The target is a PASTA domain-containing protein from Streptomyces, possibly a single domain of it. Its site combines β-strands with neighboring loops, where many acidic side chains lie among methionines and aromatic rings. The binder is a helical minibinder of 90 residues. All structures and effects described here are computed, and none has been confirmed by experiment.

Target sequence: MSAILIGAAGCGLGDQDARSAPKPPPSPTAPFTKDAVANEVGAAADASGLPPGDDSTAGMPEGDWRTCVAPWMADAPAADAADGFAATVKALRKQGWKLTTSHAEQDVTFRTLTKRGWKVYARHYAMDGFGTEQPVSLTAVKNGCELPEEIKGDFQDTL

Starting binder: NNEVPITEEHLKTINEYIKELKELYAELEELKKKNIGALILILEFFRMIKRMIKALREAIKKGRVDPEVLKKAKRRINLFKKNIEKMKAQ

In silico complex, binder last:
């Protein structure tokens, strides 16, 4: 009896290209995952002239929350930041995000947008007179996400 | 641009604000260690504080300042203090 023949029958399925398999095509019925949300936010920001965002969770707690939080933050040139932020919000609305909060307090502009159980907390810190770059934040959180203690207080419509 | 030559009073104010910003940075470092529920906001505040200190130091080096920037710095420092008190109350 040769167990080797049985084992050898299973070896032919692997190939060198498995890790580079094509992504499934986008569709309206596809899951609205963190990666899909991050791609929509990043594409809207890029199309609006904002620089590439930092979407890293490095230095934050490990855990399942990483599937339901999509961070995004950039330092935008001051000459472009306000217009780029406004254009990003507009682009997100064209992609089906609903604007639910529009508020400004001193030098901070807040926008909150929702889509398919996700919320983007958009903030622009004008900081005129404090250099040539202004922070923009477009962090998304899934409704009902169990957030670690370290970030529970981060997601708010005002300061 | 509304920059004016720095007076002695401006220099005193700028140095006071730089000192206050450094103290707030240190407070935020301590709050970060205690995991008080505002980690991303603390990191954003670090970016803002560093930028404010750099701009205030550049004003000293240049010998010129926009008085509206000093008003904005005072307001932002007060907002940092308010937010730090909120963080401590959690």
């Amino acid at each position: 009896m040769s167990a080797i023949l049985i084992g050898a029958a299973g070896c032919g399925l692997g190939d060198q290209d498995a890790r580079s398999a094509p992504k499934p095509p986008p569709s309206p019925t596809a899951p609205f995952t963190k990666d899909a949300v991050a791609n929509e936010v990043g594409a809207a920001a890029d199309a609006s002239g904002l620089p590439p965002g930092d979407d890293s969770t490095a230095g934050m707690p490990e855990g399942d929350w990483r599937t339901c939080v999509a961070p995004w933050m950039a330092d935008a040139p001051a000459a472009d930041a306000a217009d780029g932020f406004a254009a990003t919000v507009k682009a997100l609305r064209k992609q089906g995000w609903k604007l639910t909060t529009s508020h400004a307090e001193q030098d901070v502009t807040f926008r909150t947008l929702t889509k398919r159980g996700w919320k983007v907390y958009a903030r622009h810190y004008a900081m005129d007179g404090f250099g040539t770059e202004q922070p923009v934040s477009l962090t998304a959180v899934k409704n009902g996400c169990e957030l670690p203690e370290e970030i529970k207080g981060d997601f708010q419509d005002t300061l | 641009n509304n920059e004016v030559p720095i007076t002695e009073e401006h220099l005193k104010t700028i140095n006071e604000y730089i000192k206050e910003l450094k103290e707030l940075y240190a407070e935020l470092e301590e709050l970060k260690k205690k995991n008080i529920g505002a980690l991303i906001l603390i990191l954003e505040f670090f970016r803002m504080i560093k930028r404010m200190i750099k701009a205030l130091r550049e004003a000293i080096k240049k010998g010129r300042v926009d008085p509206e920037v000093l008003k904005k710095a005072k307001r932002r420092i007060n907002l940092f203090k308010k937010n730090i008190e909120k963080m401590k109350a959690q």

The first step pairs L41K with M52F in the binder's second helix. L41 lies against target D154 and L159, and M52 against target M127 and F130. In this variant, the predicted interaction with the target is weakened. F52 keeps the methionine's partners, while K41 loses L159. Trading a nonpolar contact for a charge may be the cost, but the two substitutions cannot be separated.

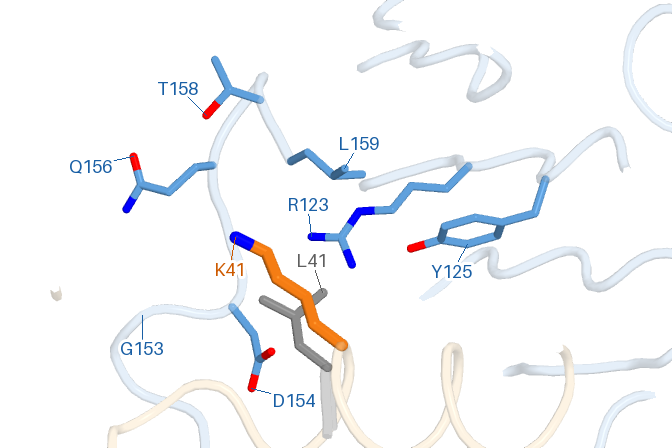
L41K near target D154 and L159, with the old side chain gray, the new one orange and target residues blue. Dashes in these pictures mark polar contacts in a single prediction; the description keeps to bonds found in a majority of the models.

Next, again from the starting design, comes I40V. Binder I40 rests on target D154 and F155, and its backbone hydrogen bonds to D154. The predicted effect on binding is unfavorable. V40 keeps the hydrogen bond and touches target M60, but no longer reaches F155. The shorter side chain probably fills this space less well.

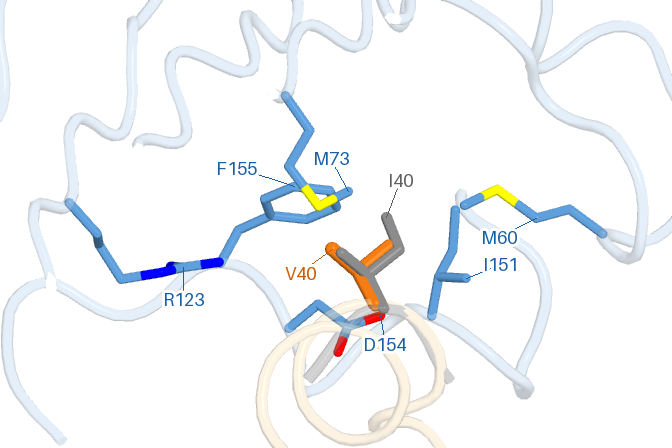
I40V with target M60, D154 and F155.

E44Y alters a binder glutamate that sits against target M73 and Y125, forms a salt bridge with R123, and hydrogen bonds to Y125 and S137. Here the prediction is that binding is sharply down. No reliable bound arrangement emerges, so there are no new contacts to inspect, though losing a well-matched charge is a plausible cause.

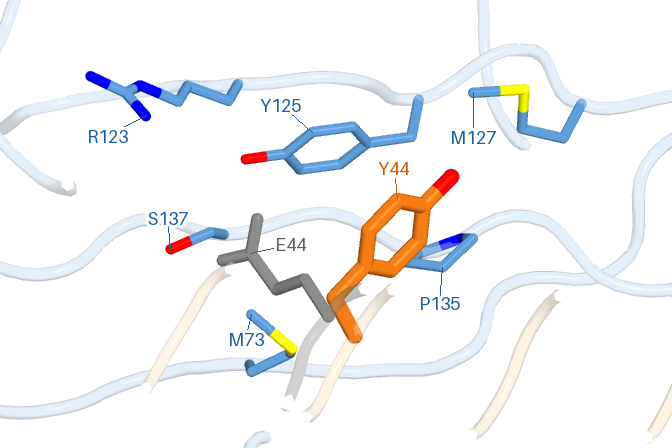
E44Y with target M73, R123, Y125 and S137.

A38R falls in the loop leading into the second helix, where binder A38 makes a backbone hydrogen bond with target E150. Once it is made, the modelled interaction is strengthened. R38 keeps that bond and adds a salt bridge to target D154 and hydrogen bonds to the backbone of G153 and T158. The binder also shifts its seating. A long cationic side chain seems to suit this acidic loop, despite the like charge of target R123 nearby. This variant becomes the working design.

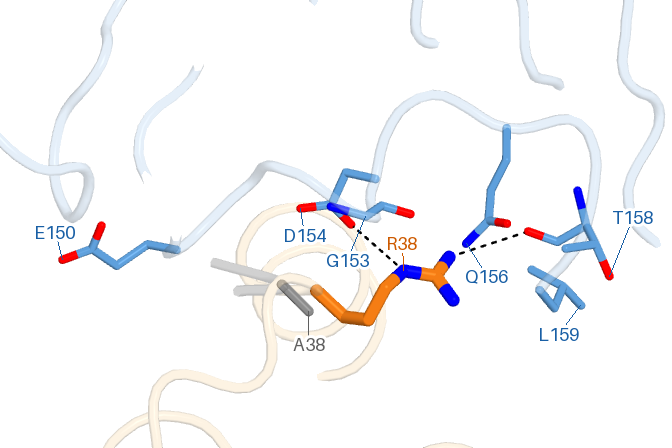
A38R with target E150, G153, D154 and T158.

The following step combines L39I and R76T. Binder L39 nestles against target M60, E150 and I151, while R76, in the third helix, hydrogen bonds to target Q106 and pairs with D107. Introduce both and you get a steep decline in predicted binding. I39 retains its backbone bonds but loses M60 and I151, and T76 only grazes the target. Both positions give up side-chain contacts, so either could be responsible.

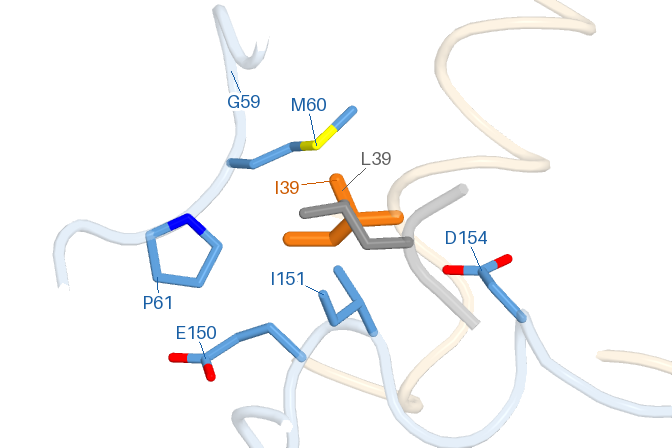
L39I with target M60, E150 and I151.

R38M and K86E are then tried together. Binder R38 holds target D154 and the nearby backbone, and K86 hydrogen bonds to target T158 and the backbone of L159. The variant is predicted to fall far short of the working design. Neither new residue keeps a stable contact, and the binder moves. Removing two positive charges and adding a negative one probably suits this acidic surface poorly, although each substitution's share is unknown.

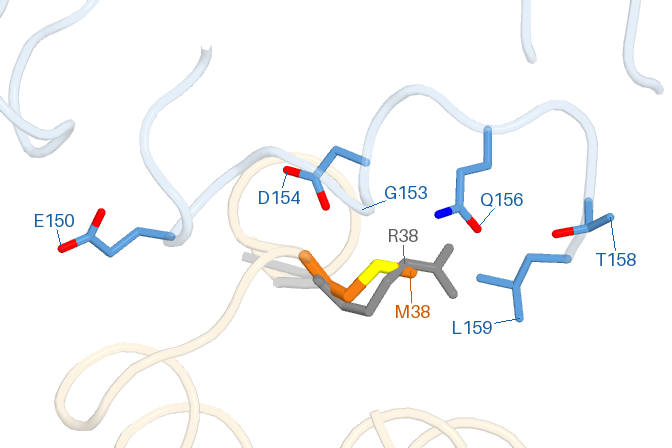
R38M with target G153, D154 and T158.

R51I replaces a second-helix arginine whose contact in the working design is a salt bridge with target D75. In the R51I variant, the computed interaction is stronger. I51 settles against target M127, E133 and P135, while binder R47 gains a salt bridge with target D54 and a contact with M73. The methionine and proline likely make this spot a better home for a nonpolar side chain than for a charge. R51I is carried forward.

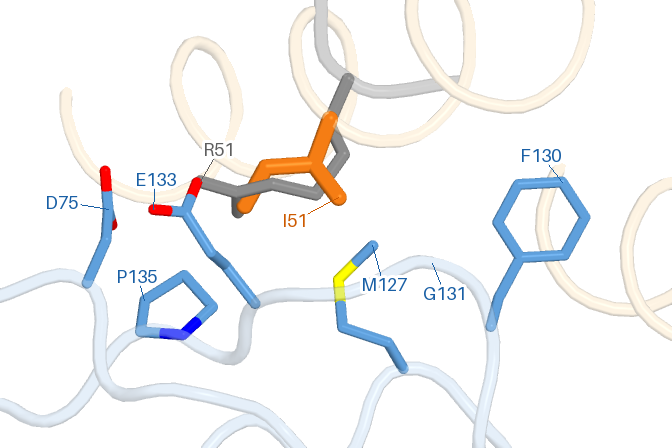
R51I with target D75, M127, E133 and P135.

G37N adds a side chain to a binder loop residue that makes backbone hydrogen bonds with target G153 and D154. Its predicted effect on binding is essentially nil. N37 keeps the bond to G153 and leans on that residue, but loses the bond to D154. The gain and loss may cancel, and the working design keeps glycine.

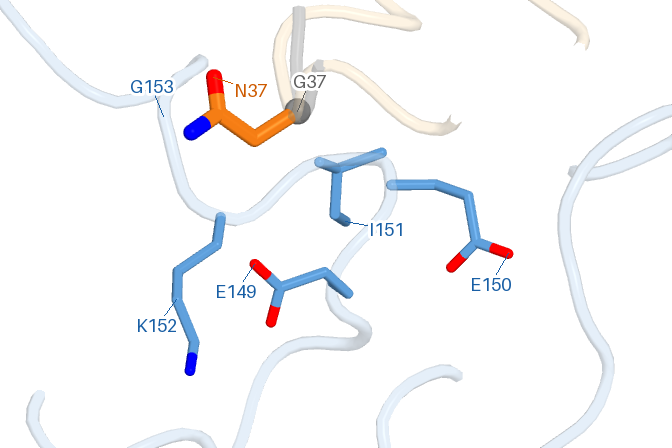
G37N with target E150, K152 and G153.

E44Y is now tested in the design carrying R38 and I51, where binder E44 engages target M73, R123, Y125 and S137. The call from the prediction is that binding is down. This time the tyrosine finds a place against target M73, Y125, P135 and S137, with a hydrogen bond to S137. It cannot form the salt bridge to R123, however, and both tests suggest that a ring is a poor replacement for this carboxylate.

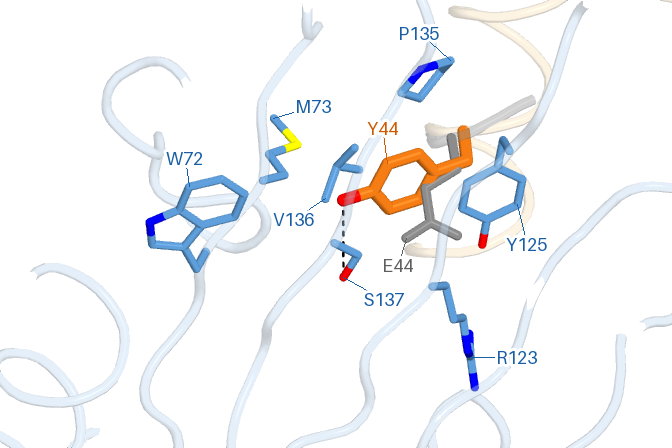
E44Y with target R123, Y125, P135 and S137.

Another step joins M48A and R76F. Binder M48 lies across target Y125, M127 and P135, and R76 forms a salt bridge with target D107. With both made, the interaction is predicted to strengthen. A48 touches only M127, while F76 spreads over target D107, A126 and M127, and binder F45 now meets target Y125. The smaller residue may make room for the rings to pack, but neither substitution is tested alone. Both enter the working design.

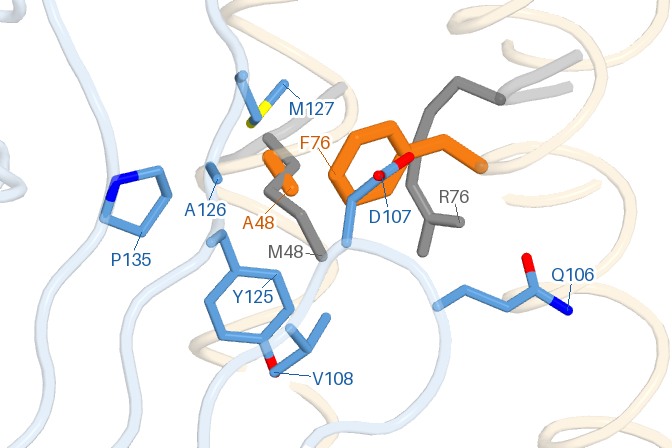
R76F and M48A with target D107, Y125, A126 and M127.

I51V comes paired with R75Q. Binder I51 now contacts target M127, F130, E133 and P135, and R75 makes a salt bridge with target D107. Introducing them brings no real shift in predicted binding. V51 loses P135 but keeps the other partners, and Q75 trades the salt bridge for a backbone hydrogen bond to target Q106. The remaining nonpolar contact may be enough. The working design is unchanged.

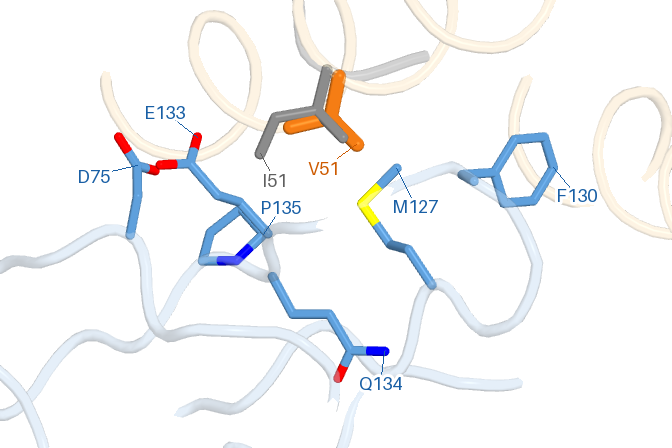
I51V with target M127, F130, E133 and P135.

N35G and R38G both strip side chains from the binder's loop. N35 rests on target E150, while R38 pairs with target D154 and hydrogen bonds to the backbone of E150, G153 and L159. The resulting binder is predicted to underperform the working design. Both glycines make only glancing contact, and binder G37 loses its backbone bonds as well. The missing arginine and a floppier loop could each contribute.

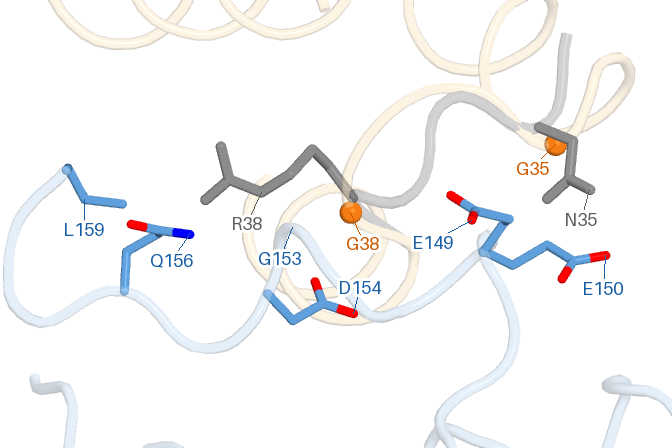
R38G and N35G with target E150, G153 and D154.

I40P acts near the start of the second helix, where binder I40 touches target I151 and D154 and hydrogen bonds to D154 through its backbone. In this variant, the modelled interaction is weaker. P40 still touches both residues and adds target M60, but proline has no amide hydrogen to donate. That bond disappears, along with backbone bonds from binder G37 and L39, which likely explains the decline.

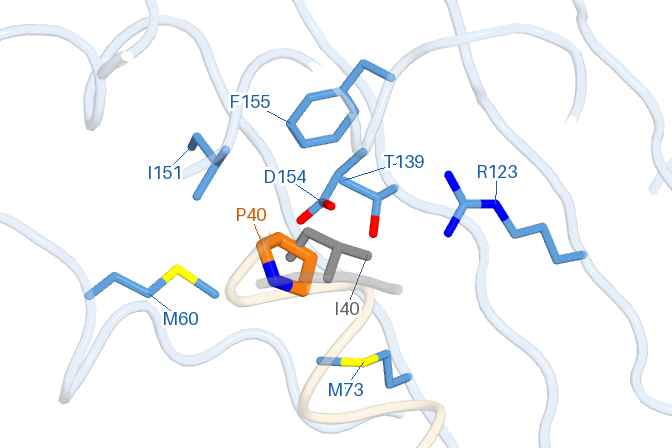
I40P with target M60, I151 and D154.

K82V removes a third-helix lysine that forms a salt bridge with target E105. The computed effect on binding is neutral. V82 has no lasting contact with the target, which suggests that the salt bridge adds little, as is common for ion pairs exposed to water. The working design retains K82.

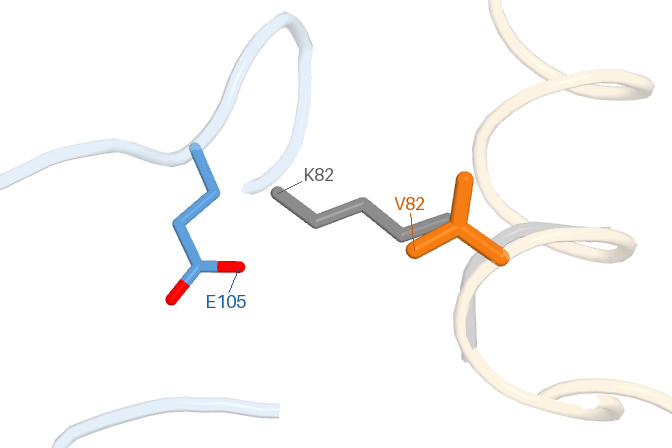
K82V with target E105.

N83Q lengthens the neighboring binder residue, which touches target L159. Predicted binding is flat. Q83 still touches L159, so the extra methylene appears to offer nothing new, and the few contacts lost elsewhere make no evident difference. N83 stays.

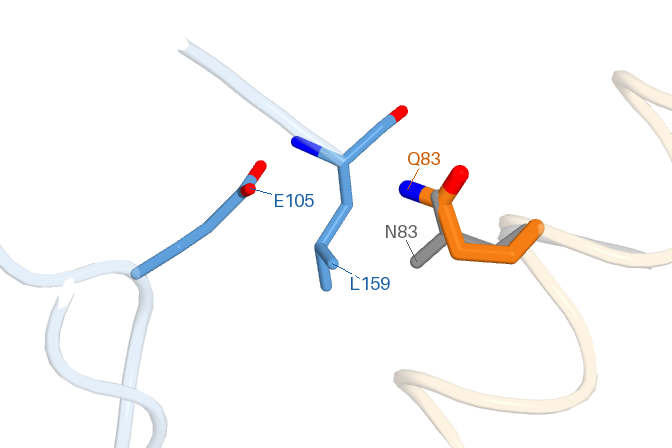
N83Q with target E105 and L159.

The best design overall carries A38R, M48A, R51I and R76F. It is predicted to bind far better than the starting design, with a confidently modelled interface.

Final binder: NNEVPITEEHLKTINEYIKELKELYAELEELKKKNIGRLILILEFFRAIKIMIKALREAIKKGRVDPEVLKKAKRFINLFKKNIEKMKAQ

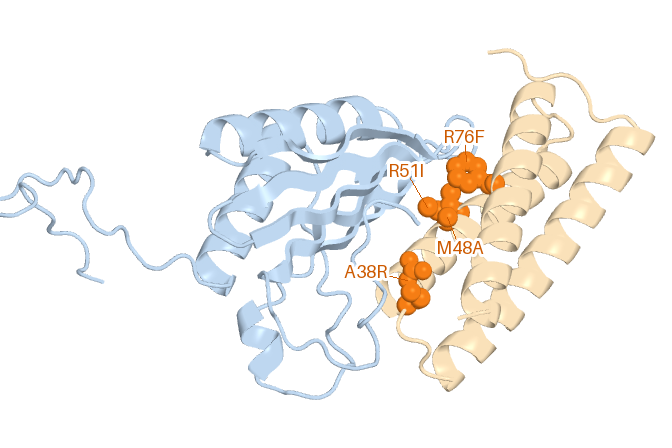
The whole final complex, with the target pale blue, the binder pale orange and the side chains that differ from the start as orange spheres.

Against this target, the predictions favor a binder whose residues 37 to 41 lay backbone hydrogen bonds along the target loop from E150 to D154. Arginine at binder position 38 adds a salt bridge to target D154, with leucine at 39 and 41 and isoleucine at 40 supplying the packing. Binder position 44 prefers glutamate, facing target R123, Y125 and S137. Around target M127 and F130, the predictions favor nonpolar residues: isoleucine or perhaps valine at binder position 51, and alanine at 48 together with phenylalanine at 76. Binder positions 37, 75, 82 and 83 appear to tolerate the changes tried.

The predictions argue against valine or proline at binder position 40 and tyrosine at 44. They also disfavor the pairs L41K with M52F, L39I with R76T, R38M with K86E, and N35G with R38G, although the blame within each pair remains unresolved.